The target is a YgjP-like metallopeptidase domain-containing protein from the Parcubacteria group. Its binding site spans helices and adjoining loops, mixing hydrophobic side chains with charged ones, chiefly arginines.

Target sequence: MSKHYRAHKERARGYVKERVETLSAVYGFQYGRIAIRNTKRSWGSCSELGNLNFNYKIVFLPDSLAEYIIVHELCHLREFNHSTRFWKHVESIIPDWKERRRALKRLERLPARVLYCSKEN

The starting binder is a nanobody: QVQLVESVGGLVQPGDSLRLSCAASGPTNKIDVVAWFRQVPGKEREFVSHIFSSGYTEYADSVEGRFTISRDSAKRTVYLQMNTLAPEDTAAYYCAALLLTPYDEGSDDPYVSWGQGTLVTVSS

Folding the sequences together gives this model.
Amino acid sequence: MSKHYRAHKERARGYVKERVETLSAVYGFQYGRIAIRNTKRSWGSCSELGNLNFNYKIVFLPDSLAEYIIVHELCHLREFNHSTRFWKHVESIIPDWKERRRALKRLERLPARVLYCSKEN
Amino acid sequence: QVQLVESVGGLVQPGDSLRLSCAASGPTNKIDVVAWFRQVPGKEREFVSHIFSSGYTEYADSVEGRFTISRDSAKRTVYLQMNTLAPEDTAAYYCAALLLTPYDEGSDDPYVSWGQGTLVTVSS
């Protein structure tokens, strides 16, 4: 596992950085650091200080789902909680976000569960 | 709808190799994940391996290092190369397809299509 992560970490960093920079320029997000993780519990996170974390496995998803994850975390820069205002921010960028969220949830139900970053073992 | 047909399995001896194929027909350009499962009668179905359209692969611990999943997109076929077979690998092998398109009718099964299964027997 750590071998696979090391092999793909920098590709994931480049993928995420390019998209975060583009989206931030268009929509005016101000973010801190971007980090790539090999977590078992999430696709991404955003700290209260605006630091963004993404699972390296994001590069293996269809671009539409990866985009949804990135936008989701960027919107936490405006709304930390998953309030109605948070989802309005997501919708303003990705009008079909509900469809993408459902697709991601279906992927998370796979038996191996590695891709939805659930705890293994 | 997507239809999956597994190759014929077989009876082999310990240490032998066998390659299974899973051929897809129908609207196959939208298949996002193809997986292999196996089941011994009286036991729960066990995940073996899967491959994403991106080429990403994962394996169950019990088969990692011995089995390899691969895809030939031109032939719309996914392969499971099974090396160093042991009696514990005896099972019915099933392939399954997942499409991440906007289709969710509340099903508990993430896979939209399953093959009929093929028996692999490794003599003891």
């Amino acid at each position: 596992m750590s071998k696979h992560y090391r092999a793909h970490k920098e590709r994931a960093r480049g993928y995420v950085k390019e998209r975060v920079e583009t989206l931030s320029a268009v929509y005016g997000f101000q973010y801190g650091r971007i980090a790539i993780r090999n977590t078992k519990r999430s696709w991404g996170s955003c700290s209260e200080l605006g630091n963004l974390n993404f699972n390296y496995k994001i590069v293996f998803l269809p671009d539409s789902l990866a985009e949804y994850i990135i936008v989701h975390e960027l919107c936490h820069l405006r709304e930390f909680n998953h309030s109605t205002r948070f989802w309005k921010h997501v919708e303003s960028i990705i009008p079909d976000w509900k469809e993408r969220r459902r697709a991601l949830k279906r992927l998370e139900r796979l038996p191996a569960r590695v891709l939805y970053c659930s705890k293994e073992n | 709808q997507v239809q999956l047909v597994e190759s014929v399995g077989g009876l082999v001896q310990p240490g032998d190799s066998l390659r299974l194929s899973c051929a897809a027909s129908g609207p196959t350009n939208k298949i996002d994940v193809v997986a292999w499962f196996r089941q011994v009668p009286g036991k729960e179905r066990e995940f073996v391996s899967h491959i994403f359209s991106s080429g990403y692969t994962e394996y169950a611990d019990s088969v990692e290092g011995r089995f390899t999943i691969s895809r030939d997109s031109a032939k719309r076929t996914v392969y499971l190369q099974m090396n160093t077979l042991a009696p514990e690998d005896t099972a019915a092998y099933y392939c399954a397809a997942l499409l991440l398109t906007p289709y969710d009718e509340g099903s508990d099964d993430p896979y939209v299509s399953w093959g009929q299964g093929t028996l692999v027997t490794v003599s003891s």

Every verdict on binding here comes from a calculation on a predicted structure, and nothing is measured. Numbering runs sequentially along each chain, without an antibody scheme. Each mutant is made from the incumbent, the best design so far, and all replacements are in the binder.

The first mutant is Tyr56Leu, in CDR2, where the tyrosine rests against the target's His4, Phe60 and Leu115. The calculation disfavors it. No reliable pose emerges, but leucine may cover this patch less well than a broad ring.

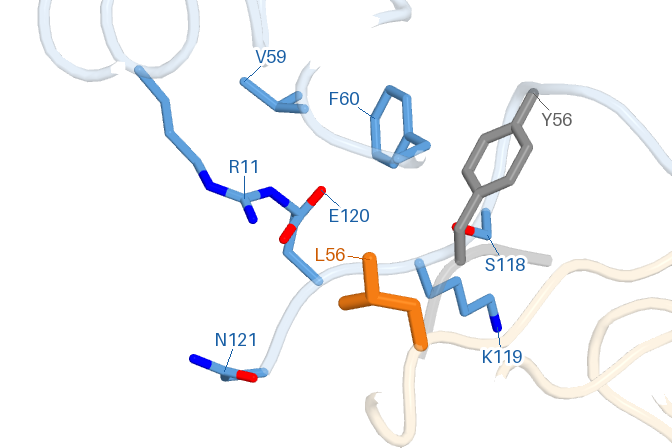
Tyr56Leu, with the old side chain gray, the new one orange and target residues, including Val59 and Phe60, blue. Here and below, any dashes link polar atoms that lie close in one sampled model; the text follows the consensus of the predictions, so the two can differ.

Tyr56Glu/Tyr103Asp/Pro110Ser/Val112Glu alters the same tyrosine and three CDR3 residues. Tyr103 and Val112 graze the target's Arg106, while Pro110 hydrogen-bonds to it through the backbone and lies against target Leu110. The set is predicted to impair binding. The complex cannot be modelled with confidence, and no single replacement can be blamed.

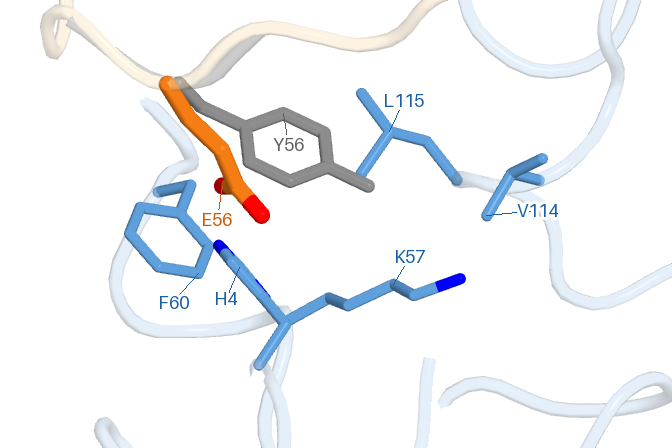
Tyr56Glu, overlaid near target His4, Phe60 and Leu115.

Tyr103Leu changes only the ring that brushes target Arg106. This mutant is inferior by the score. Its placement is uncertain, and so faint an original contact does not explain the loss.

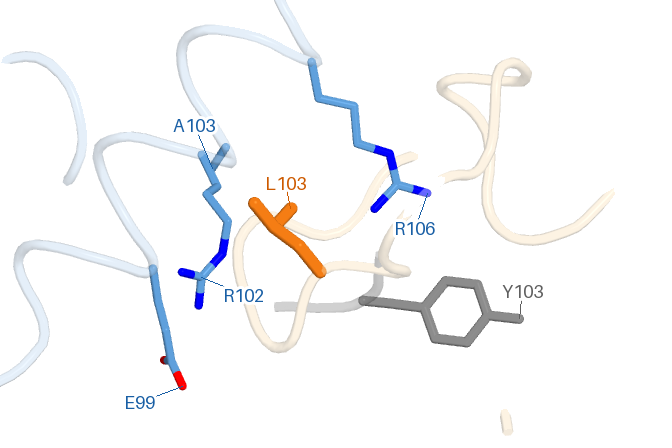
Tyr103Leu beside target Glu99, Arg102 and Arg106.

Pro102Asp replaces a CDR3 proline that leans on target Glu99. The calculation favors it, and it becomes the incumbent. The aspartate only skims target Arg106, but the binder's Leu98 now packs against that arginine. Freeing the loop from proline's constraint may matter more than the added charge.

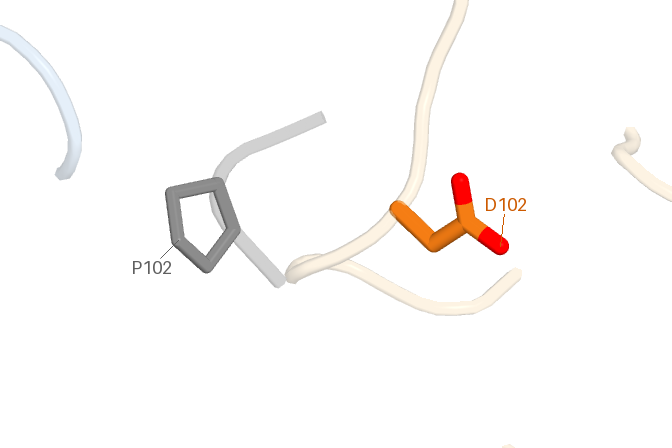
Pro102Asp in overlay, with no target residue near enough to draw.

In CDR1, Asp32Leu replaces a residue that scarcely reaches target Pro62. Predicted binding improves greatly, and the replacement is carried forward. Leu32 nestles against the target's Pro62 and Leu65, which the binder's Leu100 leaves for target Arg100. Binder His50 gains contact with target Leu110, while Leu99 loses its backbone hydrogen bond to target Arg106. This nonpolar patch probably suits leucine better than a carboxylate, which is costly to strip of water.

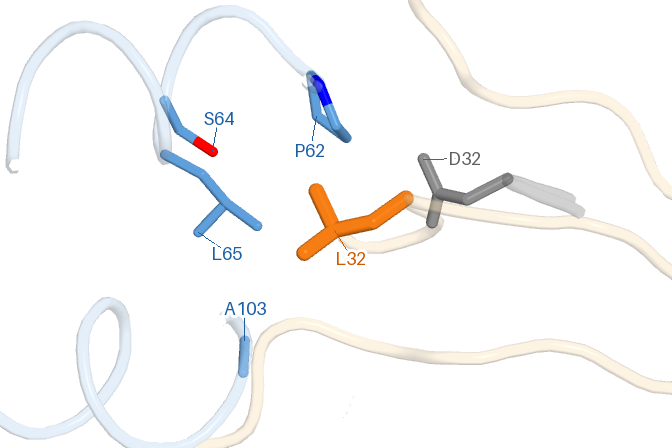
Asp32Leu with target Pro62, Ser64 and Leu65.

Leu32Glu/Leu98Ile/Tyr103Leu/Asp104Ser changes that new leucine along with Leu98, which contacts the target's Arg106, Leu107 and Leu110. Tyr103 and Asp104 lightly touch target Arg102, and the tyrosine also Arg106. The combination is strongly disfavored and yields no dependable pose. Returning an acid to position 32 is a plausible cause, though it is not isolated.

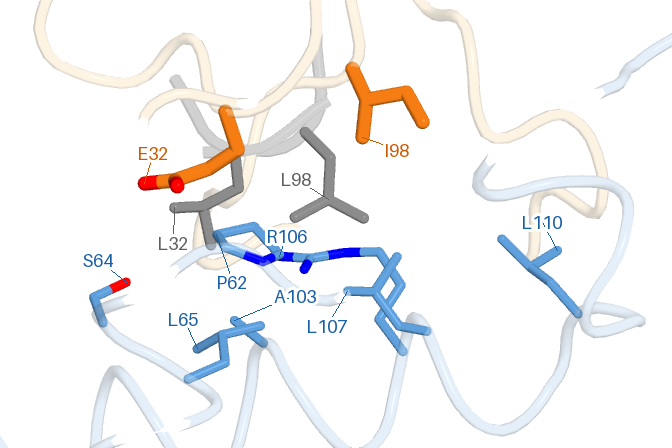
Leu32Glu and Leu98Ile among target Pro62, Leu65, Leu107 and Leu110.

Next comes Ser54Leu/Leu98Glu/Asp109Glu/Tyr111His. Ser54 hydrogen-bonds to the backbone of target Phe60, Asp109 grazes target Arg109, and Leu98 and Tyr111 both meet target Leu110. By the score, the mutant is far inferior. With no trustworthy model, the lost hydrogen bond and disrupted hydrophobic packing both remain possible reasons.

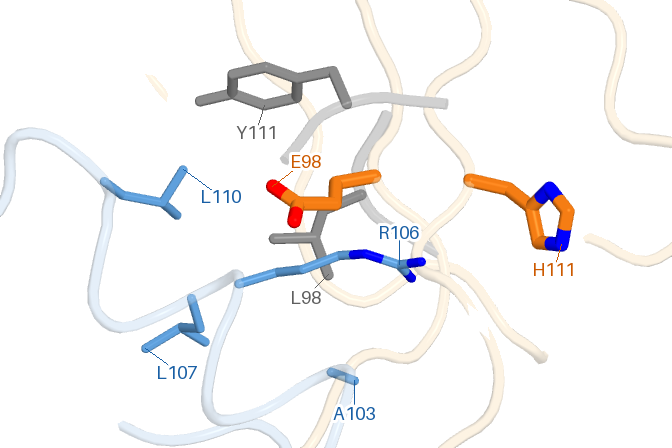
Leu98Glu and Tyr111His, overlaid near target Arg106, Leu107 and Leu110.

Ser107Gly trims a CDR3 residue in marginal contact with target Arg109. Predicted binding is essentially unchanged, so the incumbent stays. Glycine keeps the faint contact, and a new salt bridge from binder Asp104 to target Arg106 brings no evident benefit.

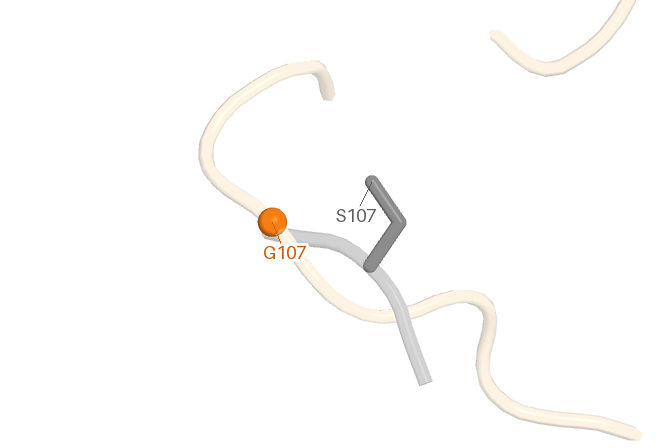
Ser107Gly, with no target residue within drawing range.

Asp108Leu alters the neighboring residue, which makes a backbone hydrogen bond with target Arg109. The calculation is indifferent, and the aspartate is retained. Leucine preserves the bond and adds packing against the arginine. Binder Asp102 gains a backbone hydrogen bond to target Glu99 but sits near its like charge, so gains and costs may cancel.

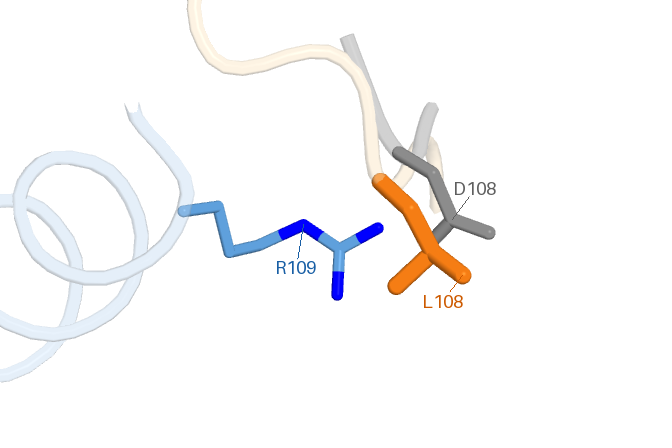
Asp108Leu next to target Arg109.

Asp108Glu lengthens the same backbone-bonded residue while keeping its charge. It scores about level with the incumbent and is not adopted. Contact with target Arg109 dwindles, binder Tyr56 slips off target Leu115, and Asp102 again nears target Glu99. Position 108 appears tolerant of different side chains.

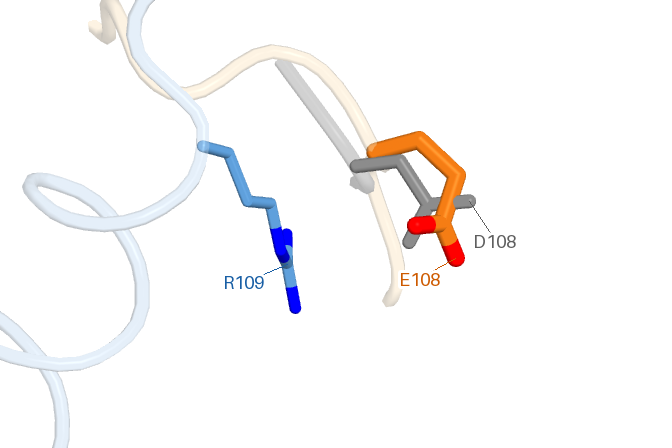
Asp108Glu next to target Arg109.

Leu32Phe puts an aromatic ring where leucine meets the target's Pro62 and Leu65. It is predicted to impair binding severely. No convincing pose results, but the likely lesson is that hydrophobicity alone is insufficient, the ring being too bulky or rigid for this spot.

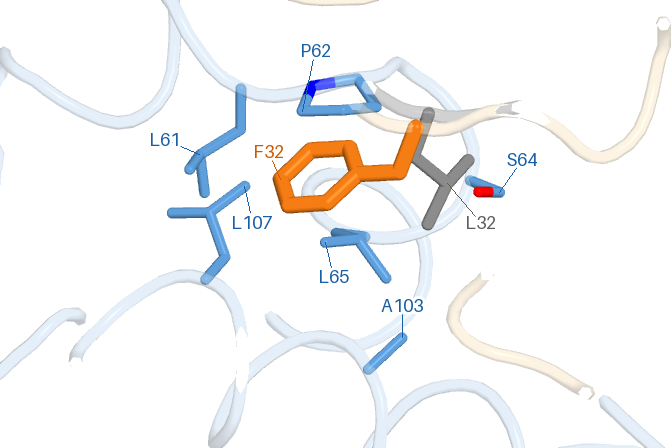
Leu32Phe, overlaid near target Pro62, Leu65 and Ala103.

Asp102Gly removes a side chain that, in the incumbent, just brushes target Arg102. The score hardly moves, and the incumbent stands. Glycine makes no lasting contact, while binder Tyr103 settles against target Arg106. Since glycine does as well as aspartate, the earlier gain here probably came from losing proline.

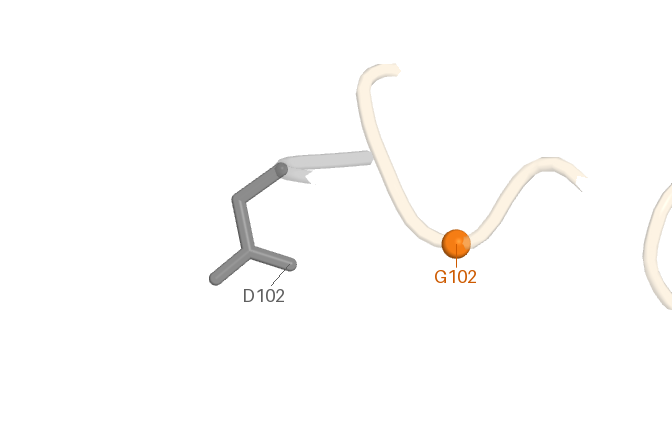
Asp102Gly in overlay, with no target residue close enough to show.

Asp102Asn/Tyr103Ser/Glu105Asp/Val112Asp changes four loosely engaged CDR3 residues. The first three only graze the target's Arg102 or Arg106, and Val112 has no consistent partner. This mutant is superior by the score and becomes the incumbent. Asp105 forms a salt bridge with target Arg106, and Asp112 with both arginines. Asn102 lies against target Glu99 and Ser103 makes a backbone hydrogen bond with target Arg102, although Leu98 loses contact with target Leu110. Better charge pairing is a reasonable inference, but the credit belongs to the whole set.

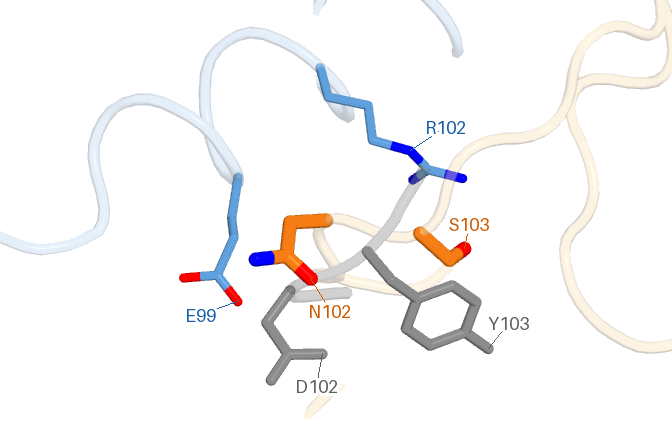
Asp102Asn and Tyr103Ser with target Glu99 and Arg102.

Tyr56Val/Leu98Trp/Thr101Gln/Ser103Asp spans two loops. Tyr56 covers the target's Phe60, Val114 and Leu115, Leu98 meets its Arg106 and Leu107, and Thr101 and Ser103 make backbone hydrogen bonds with its Arg102. The calculation heavily disfavors the set and offers no reliable pose. Shrinking one packing residue while enlarging another may spoil the fit.

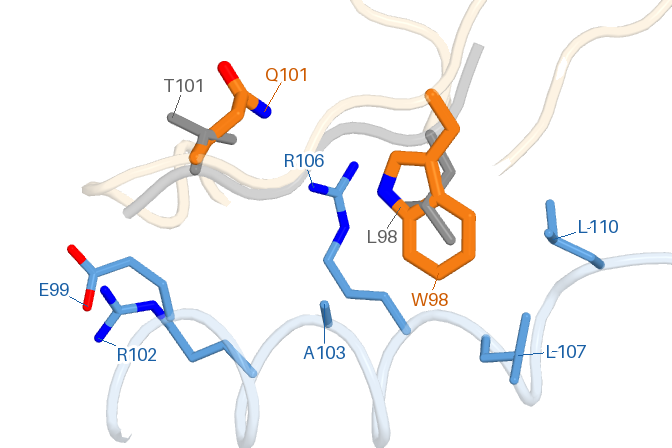
Leu98Trp and Thr101Gln near target Arg102, Arg106 and Leu107.

Tyr111Asn exchanges the CDR3 ring resting on target Leu110 for a small amide. Predicted binding is sharply impaired. The bound arrangement is uncertain, but this lone replacement suggests that the ring matters, either covering the leucine or supporting its own loop.

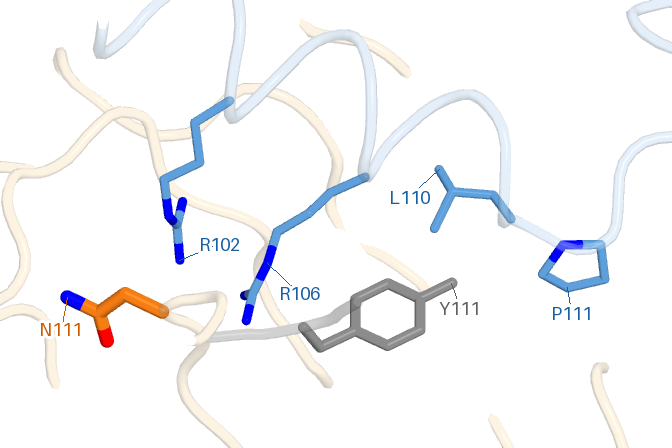
Tyr111Asn, overlaid near target Arg106, Leu110 and Pro111.

Leu32Gly deletes the side chain lying on the target's Pro62 and Leu65. The result is far inferior by the score. Glycine hardly reaches Pro62, and CDR3 contacts shift: Leu100 returns to that proline from target Glu99 and Arg100, and Asn102 also leaves Glu99. Leu98 and Leu99 recover earlier contacts, apparently without making up for the missing leucine.

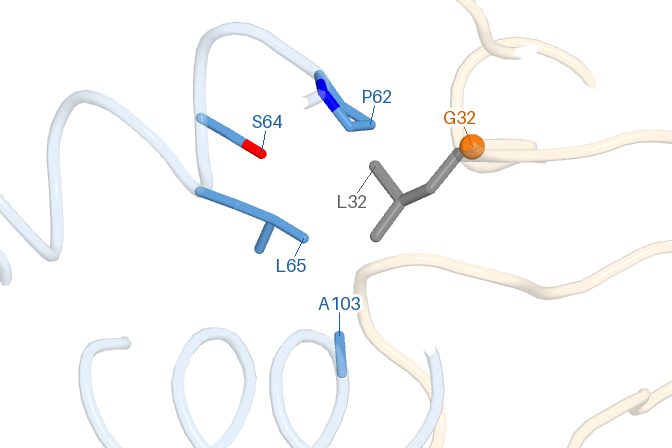
Leu32Gly with target Pro62, Ser64 and Leu65.

Thr101Ile replaces a CDR3 residue joined to target Arg102 by a backbone hydrogen bond. The calculation shows no clear preference, so threonine stays. Isoleucine keeps the bond and packs against the arginine, to which binder Leu99 adds another backbone hydrogen bond. Extra contacts evidently need not improve predicted binding.

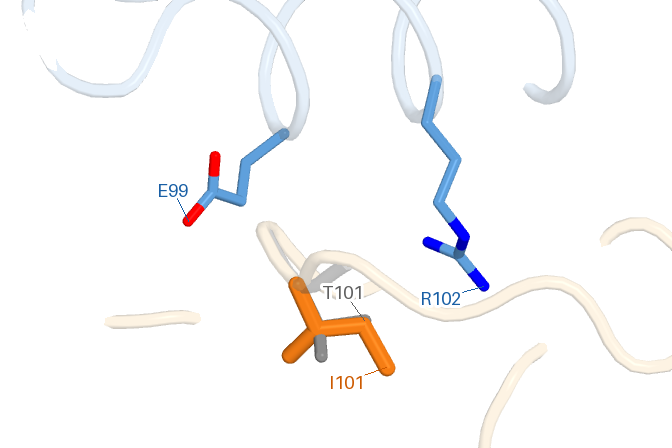
Thr101Ile beside target Glu99 and Arg102.

The best design overall carries Asp32Leu/Pro102Asn/Tyr103Ser/Glu105Asp/Val112Asp. It is predicted to bind far better than the starting nanobody, and its interface is modelled with confidence.

Final sequence: QVQLVESVGGLVQPGDSLRLSCAASGPTNKILVVAWFRQVPGKEREFVSHIFSSGYTEYADSVEGRFTISRDSAKRTVYLQMNTLAPEDTAAYYCAALLLTNSDDGSDDPYDSWGQGTLVTVSS

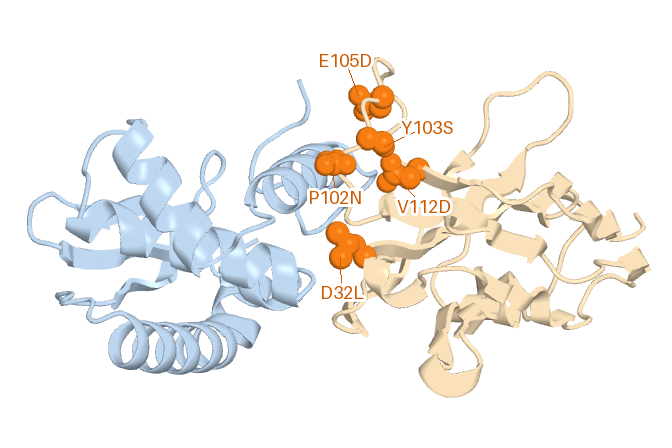
The whole final complex, with the target pale blue, the binder pale orange and side chains that differ from the start as orange spheres.

Against this target, the predictions favor well-fitted hydrophobic contacts with acids placed beside the arginines. The clearest preference is at binder position 32, where leucine on the target's Pro62 and Leu65 far outperforms aspartate, glycine and phenylalanine. Tyrosines are favored at 56, over target Phe60, and at 111, over target Leu110. Ser54 and Leu98 seem worth keeping, though they were changed only in groups. The model also places binder Phe47 and Phe52 on nonpolar surface and pairs Asp61 and Glu64 with target Arg113, none of which was tested.

In CDR3, the predictions favor a residue other than proline at 102 and, as a set, Asn102 and Ser103 with aspartates at 105 and 112 facing the target's Arg102 and Arg106. Binder positions 101, 107 and 108 tolerate the single replacements tried but gain nothing. The calculation argues against leucine at 103, against removing the rings at 56 and 111, and against an acidic, bulky or absent side chain at 32.